# Shaping an antibody Fv against a FeoC-like domain

The target is an HTH-type FeoC domain-containing protein from the PVC group of bacteria, annotated as a transcriptional regulator. The site combines a surface of helices and strands with a cysteine-rich loop.

Target sequence: MISQIKKLLRERGPLSLRDLSLHFAMDPDALEPVLKLLVDKQQATVTLVGCSSKGCDGCSCTSLADMMVYKLAA

Starting Fv: VH: QVQLVQSGAEVKKPGASVKVSCKASGYTSTNYLIHWVRQAPGQRLEWMGDILFSYGITGYNQKFKGRVTITRDTSASTAYMELSSLRSEDTAVYYCAREKSVDDVSWGQGTLVTVSS VL: DIVMTQSPLSLPVTPGEPASISCRSRQSLQDSSGNNLLAWYLQKPGQSPQLLIYKASDRLSGVPDRFSGSGSGTDFTLKISRVEAEDVGVYYCFQFLQLPYTFGGGTKLEIK

The predicted pose of the binder on its target:
Amino acid sequence: MISQIKKLLRERGPLSLRDLSLHFAMDPDALEPVLKLLVDKQQATVTLVGCSSKGCDGCSCTSLADMMVYKLAA
Amino acid sequence: QVQLVQSGAEVKKPGASVKVSCKASGYTSTNYLIHWVRQAPGQRLEWMGDILFSYGITGYNQKFKGRVTITRDTSASTAYMELSSLRSEDTAVYYCAREKSVDDVSWGQGTLVTVSS
Amino acid sequence: DIVMTQSPLSLPVTPGEPASISCRSRQSLQDSSGNNLLAWYLQKPGQSPQLLIYKASDRLSGVPDRFSGSGSGTDFTLKISRVEAEDVGVYYCFQFLQLPYTFGGGTKLEIK
């Protein structure tokens, strides 16, 4: 799973927890700990984006899953 | 059920600092926001800032930037708000609130901070 | 900062009668999906705020259906169809579209 997440982020760039949840058909609360492992190892970064900062096109700003955006670290 | 318990009331002199704690109890994930909101006597509620608990990522109201620091201790399930360089205008009840989603919000009981000379 | 203006500031109501509270924002509270990022809170005397309505019109579970929210963009209304003694307190509108999040000035509902 970790290698699949890295591949997806490499190919598509920054994705929200919601986007990743939909892609892998996993509950956001089940997926987030896996993503946190990547962030803790400095292999990915997470940003909390609001609707006014326009970090996601068409996002609903009603859930943390929509506002937590991941990308590969350099 | 999630319950937020805040530290007790404090009396401070101008120029001091105060650190208010907010402990979450019950079964919870660590993927949530803790907001800090204050209310001076007879005044509206005022959002001060928040923290994404699992990652420690903070957002601040610019009005308080430089004076407010929001932190957390994941092993204690506790968030903290520290306000420095206190003035009499900072006399207020300080609330924490836990947000998982816009429809899943819980509030602490509030902490009265009195700043007087 | 998004300025939130409420009216009236004080609202005395006879029990059993309706109440209506207005909230206006200086700019639209709609996100890119068309959701109105506006909530209504009640603060009963001596208590912490409690959420009643989110996304302008969605009632939180356990909130009586005599409470209803409406409006879009910059103009929002909270209605109580039949005021009860337990409804006494200060009502705040709250925007969570952009930082800093801001509250309205409050409307004090009282029984006359």

All structures and binding effects described here come from computer prediction, with nothing measured at the bench. Numbering is sequential along each chain. Antibody residues are labelled VH or VL, and unlabelled ones belong to the target.

At the start, VH covers a hydrophobic patch around Val46, Leu64 and Met68, bordered by the charged Asp29, Glu32 and Lys36. VL faces the cysteine-rich loop.

## 1. VH Lys100 and VL Ser32

With arginine in place of VH Lys100 and lysine in place of VL Ser32, the mutant is a better predicted binder and becomes the running best. In CDR-H3, arginine keeps the salt bridge to Asp29 and adds a main-chain hydrogen bond with Leu64. In CDR-L1, lysine trades serine's bond to the Cys59 backbone for contact with Gly55. Nearby packing also shifts, bringing VH Ser101 against Ser63. Neither substitution can be credited alone.

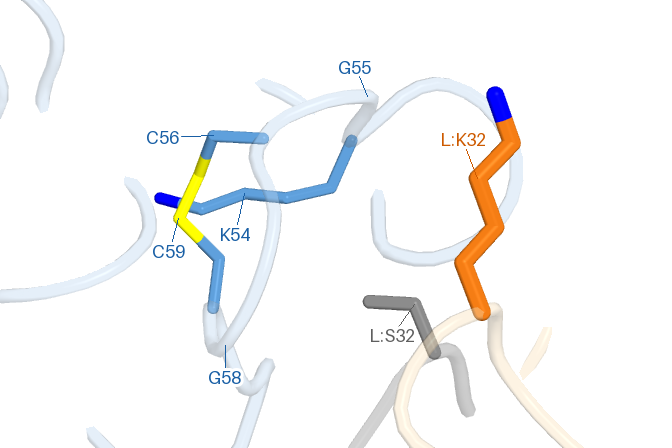
Lysine (orange) in place of VL Ser32 (gray), with target residues including Lys54, Gly55 and Cys59 in blue. Throughout, dashed lines are the polar contacts of just the one model drawn; a bond that most other predictions lack is treated as absent in the text.

## 2. VH Ser54

Asparagine in place of VH Ser54 is predicted to be beneficial and is carried forward. This CDR-H2 position still rests against Lys36 and now also hydrogen-bonds to Glu32. The longer amide probably reaches a carboxylate that serine cannot.

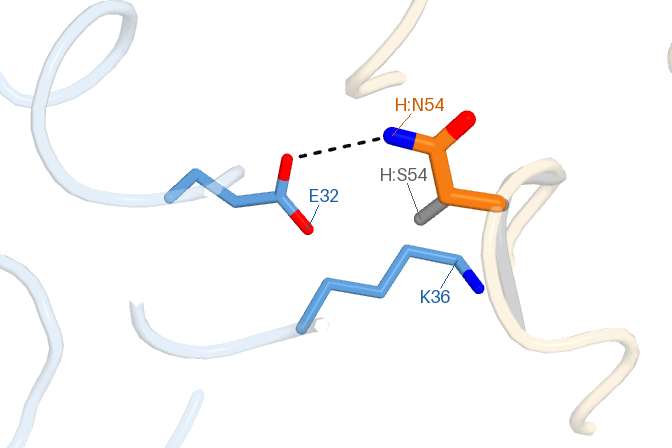
Asparagine in place of VH Ser54, beside Glu32 and Lys36.

## 3. VH Asn31

Leucine in place of VH Asn31 scores below the running best and is dropped. It keeps this CDR-H1 position's contacts with Glu32 and Met68 and also reaches Leu64, but the main-chain bond between VH Arg100 and Leu64 disappears. The extra hydrophobic contact may come at the expense of how CDR-H3 sits.

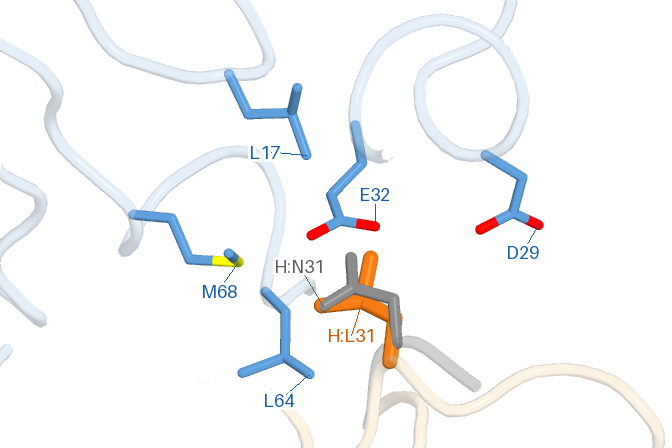
Leucine in place of VH Asn31, near Glu32, Leu64 and Met68.

## 4. VL Lys32

Tryptophan in place of VL Lys32 gives a poorer predicted binder, so lysine stays. In the running best the lysine only brushes Lys54, whereas tryptophan hydrogen-bonds to the Ser53 backbone. These contacts do not explain the decline, though losing a positive charge near Asp57 might contribute.

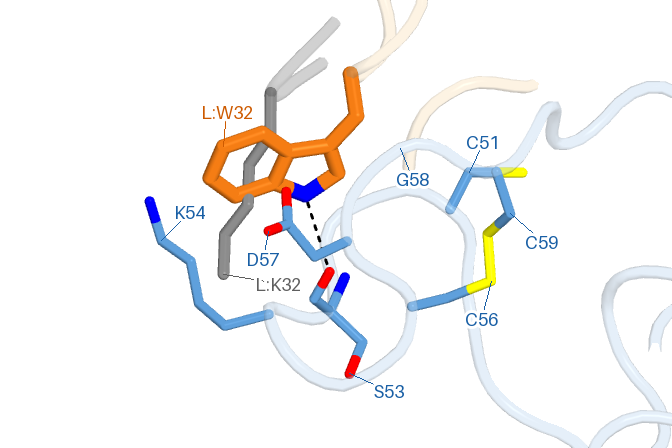
Tryptophan in place of VL Lys32, with Ser53, Lys54 and Asp57.

## 5. VH Tyr55 and VL Lys32

With glutamate in place of VH Tyr55 and arginine in place of VL Lys32, the mutant is predicted to bind far worse and is discarded. The CDR-H2 tyrosine hydrogen-bonds to Glu32 and Tyr70 while lying against Lys36, Val39, Val46 and Met68. The mutant cannot be placed reliably, so its contacts are unknown. Swapping that ring for a negative charge beside Glu32 seems more damaging than the conservative VL change, but the two are not separated.

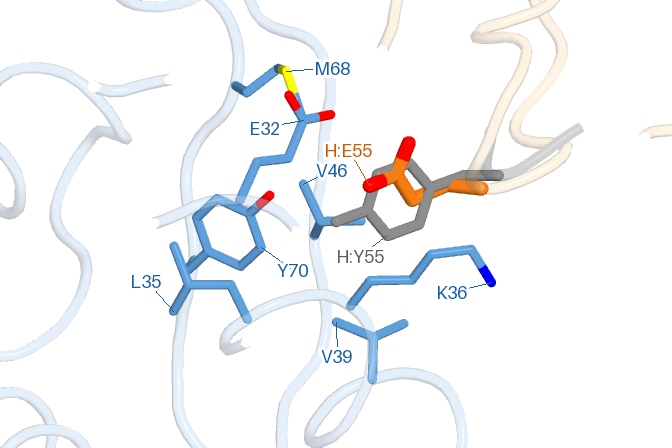
Glutamate in place of VH Tyr55, amid Glu32, Lys36, Val39, Val46, Met68 and Tyr70.

## 6. VH Asn31 and VH Leu33

Serine in place of VH Asn31, together with aspartate in place of VH Leu33, scores far below the running best, and neither is kept. In CDR-H1, the asparagine touches Glu32 and Met68, and the leucine meets Leu48 and Leu64. No dependable arrangement emerges for the mutant. Burying a carboxylate against leucines should be costly, although the serine may share the blame.

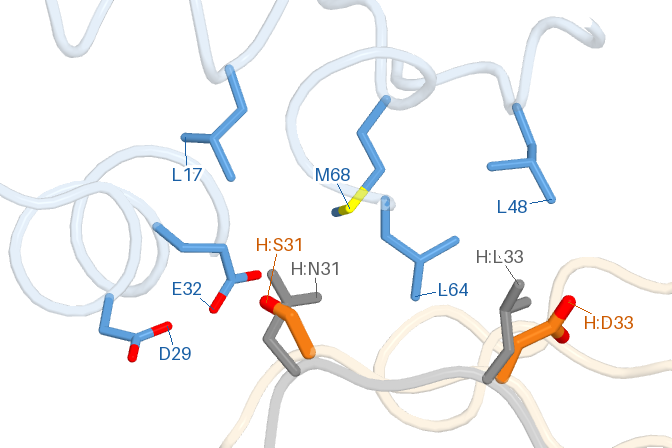
Serine in place of VH Asn31 and aspartate in place of VH Leu33, near Glu32, Leu48, Leu64 and Met68.

## 7. VH Ser101

Leucine in place of VH Ser101 is predicted to be strongly deleterious and is dropped. Both side chains contact Ser63, but with leucine the neighbouring VH Arg100 loses its main-chain bond to Leu64. A small residue here probably lets CDR-H3 approach the target backbone closely.

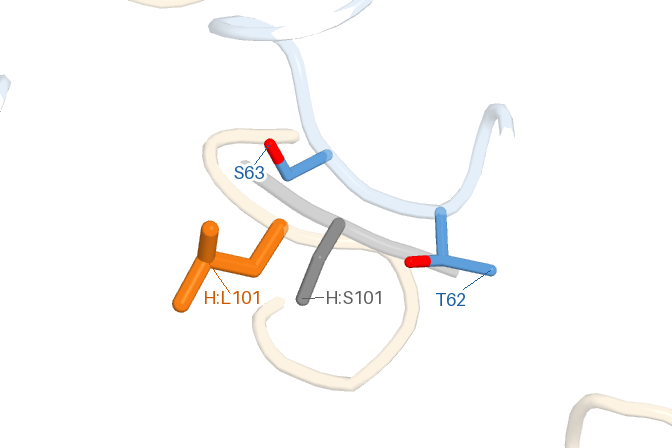
Leucine in place of VH Ser101, beside Thr62 and Ser63.

## 8. VH Leu52

Phenylalanine in place of VH Leu52 is far inferior by the score, so leucine remains. The ring preserves contact with Leu64 and Met68 and adds Leu48, yet VH Tyr55, in the same loop, loses its packing against Glu32 and Met68. The extra bulk appears to unsettle a valuable neighbour.

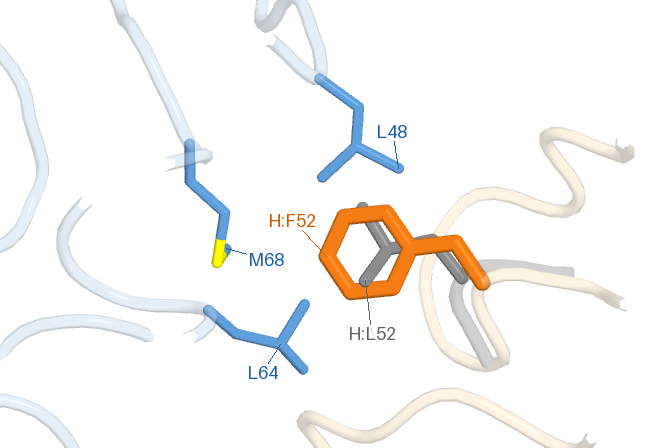
Phenylalanine in place of VH Leu52, with Leu48, Leu64 and Met68.

## 9. VH Arg100

Isoleucine in place of VH Arg100 makes a much poorer predicted binder and is not kept. The Asp29 salt bridge and the Leu64 main-chain bond both vanish, leaving only a glancing contact with Leu64. VH Asn31, VH Ser101 and VL Leu37 lose contacts too. A short, branched hydrocarbon cannot pair with aspartate, and the wider losses suggest that this pairing helps seat the Fv.

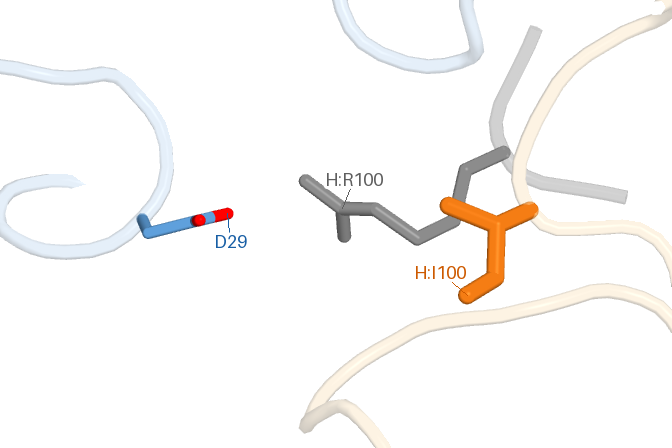
Isoleucine in place of VH Arg100, shown with Asp29.

## 10. VH Leu52 and VL Lys55

With serine in place of VH Leu52 and glutamine in place of VL Lys55, the mutant scores far below the running best and is discarded. The leucine normally covers Leu64 and Met68, and the CDR-L2 lysine leans on Thr62. The mutant's position on the target is uncertain. Serine may be too small and polar for the hydrophobic patch, but the glutamine could also matter.

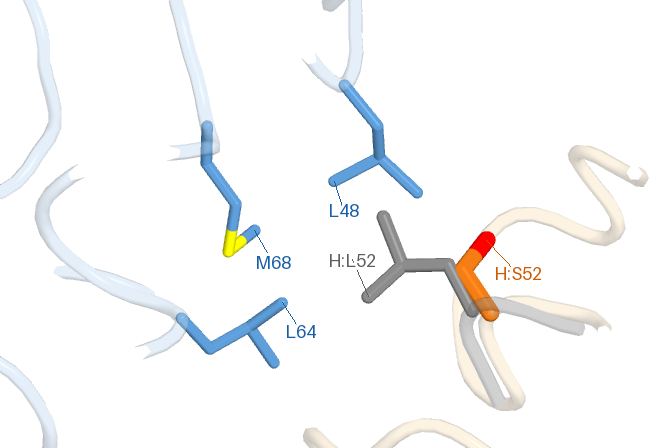
Serine in place of VH Leu52, near Leu48, Leu64 and Met68.

## 11. VL Phe96

Glutamine in place of VL Phe96 is superior by the score and joins the running best. The CDR-L3 phenylalanine only grazes Cys51 and Cys61, and glutamine makes no consistent target contact. However, VL Asn35 now meets Thr62 and VL Leu37 meets Cys61. The benefit is probably indirect, with removal of the ring letting CDR-L1 settle against the target loop.

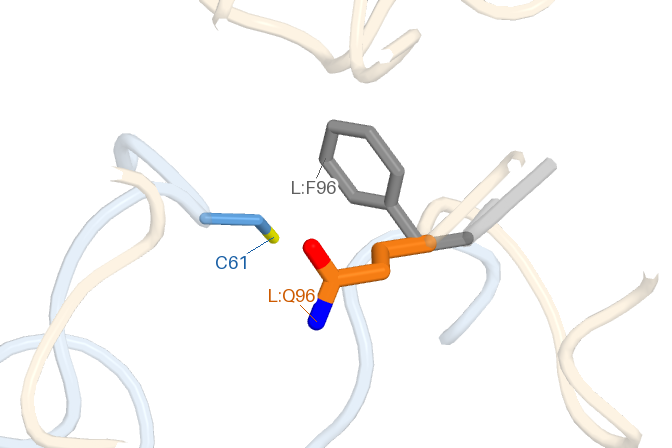
Glutamine in place of VL Phe96, shown with Cys61.

## 12. VH Asp103 and VL Asp31

With glutamate in place of VH Asp103 and lysine in place of VL Asp31, the mutant is predicted to bind better and becomes the running best. The CDR-H3 position goes from no stable contact to skimming Thr62. In VL, aspartate's bond to the Cys61 backbone gives way to lysine's bonds to the backbones of Cys51 and Cys56, with packing along Cys59, Ser60 and Cys61.

VL Leu97 gains a main-chain bond with Ser52, VL Asn35 switches to the Ser60 backbone, and VL Ser33 loses its bonds to the loop. An ammonium group suits exposed carbonyls, making lysine the likelier contributor, though its effect is not isolated.

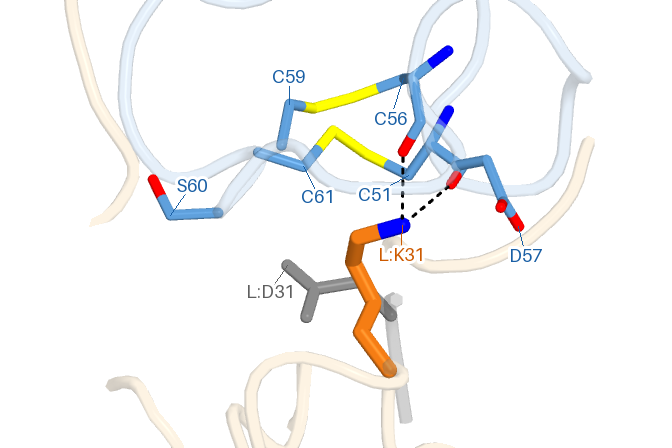
Lysine in place of VL Asp31, with Cys51, Cys56, Cys59, Ser60 and Cys61.

## 13. VH Asn31 and VL Lys31

Methionine in place of VH Asn31, combined with phenylalanine in place of VL Lys31, is predicted to be deleterious, and both are dropped. Methionine adds contacts with Leu17 and Leu64, while VH Asn54 loses its bond to Glu32. Phenylalanine lies along the loop but cannot reproduce lysine's hydrogen bonds, although VL Lys32 picks one up with the Cys56 backbone. The added packing apparently fails to repay the polar losses.

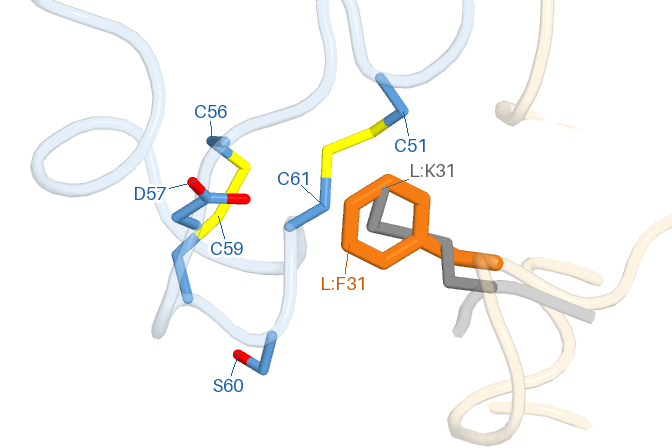
Phenylalanine in place of VL Lys31, among Cys51, Cys56, Cys59 and Cys61.

## 14. VH Ser29 and VL Leu97

With lysine in place of VH Ser29 and isoleucine in place of VL Leu97, the mutant is inferior by the score and is set aside. The CDR-H1 serine lightly touches Asp29, but lysine finds no lasting partner. Isoleucine loses the main-chain bond with Ser52 and only grazes the loop, perhaps because beta branching alters the CDR-L3 backbone. The bond from VH Asn54 to Glu32 also goes, and either substitution could be responsible for the decline.

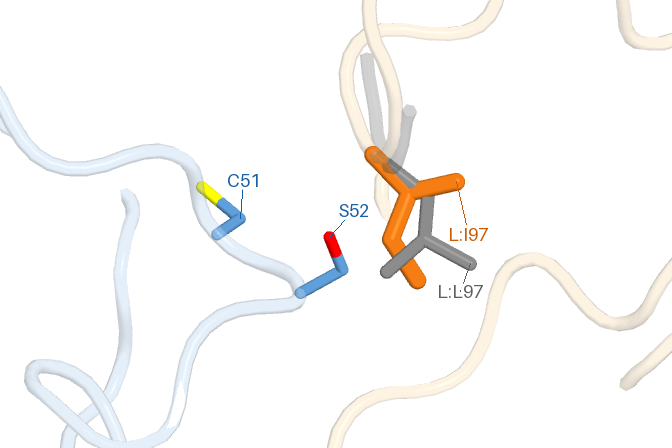
Isoleucine in place of VL Leu97, beside Cys51 and Ser52.

## 15. VH Tyr55 and VL Ser33

Glutamate in place of VH Tyr55, now with tryptophan in place of VL Ser33, yields a far poorer predicted binder, leaving the running best unchanged. The tyrosine bonds to Glu32 and Tyr70, whereas the serine has only marginal contact with Cys59 and Ser60. Once again there is no trustworthy model of the complex. The parallel with mutant 5 points toward the glutamate, without clearing the tryptophan.

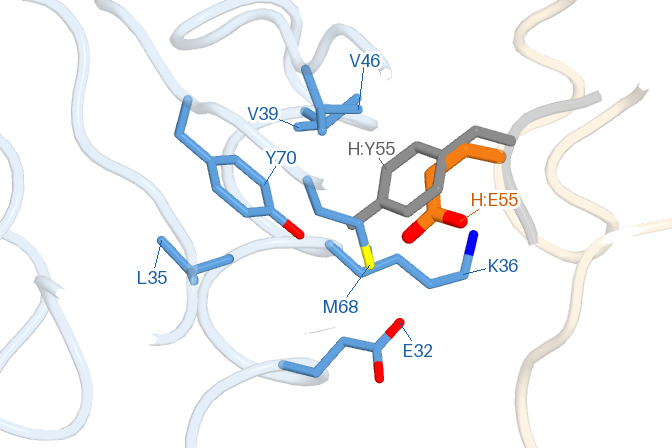
Glutamate in place of VH Tyr55, with Glu32, Lys36, Val46, Met68 and Tyr70.

## The final design and what the target wants

The overall best is mutant 12, which scores far above the start and has a confidently predicted interface. Its new residues are VH Asn54, VH Arg100, VH Glu103, VL Lys31, VL Lys32 and VL Gln96.

Final Fv: VH: QVQLVQSGAEVKKPGASVKVSCKASGYTSTNYLIHWVRQAPGQRLEWMGDILFNYGITGYNQKFKGRVTITRDTSASTAYMELSSLRSEDTAVYYCARERSVEDVSWGQGTLVTVSS VL: DIVMTQSPLSLPVTPGEPASISCRSRQSLQKKSGNNLLAWYLQKPGQSPQLLIYKASDRLSGVPDRFSGSGSGTDFTLKISRVEAEDVGVYYCFQQLQLPYTFGGGTKLEIK

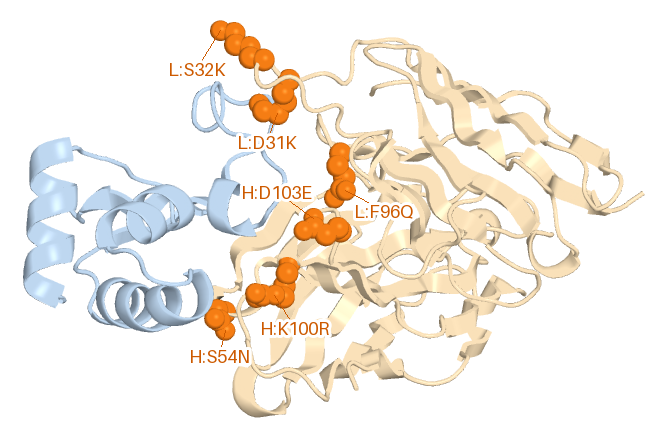
The final complex, with the target pale blue, the Fv pale orange and side chains that differ from the start as orange spheres.

On the hydrophobic patch, the predictions favor moderately sized aliphatic residues, VH Leu33 and VH Leu52, beside VH Tyr55, which supplies both a ring and hydrogen bonding. At the acidic rim they favor an amide, VH Asn54, facing Glu32 and a long cation, VH Arg100, facing Asp29. Keeping VH Ser101 small and VH Asn31 polar appears to preserve the surrounding hydrogen bonds.

Along the cysteine-rich loop, the favored design mainly recognizes backbone, through VL Lys31, VL Asn35 and the main chain of VL Leu97, while VL Lys32 forms a salt bridge with Asp57. Glutamine is preferred over phenylalanine at VL position 96.

The predictions argue against carboxylates on the hydrophobic patch, although that evidence comes from paired substitutions. They also disfavor added hydrophobic bulk that gains contact while disturbing a neighbour's packing or hydrogen bonds.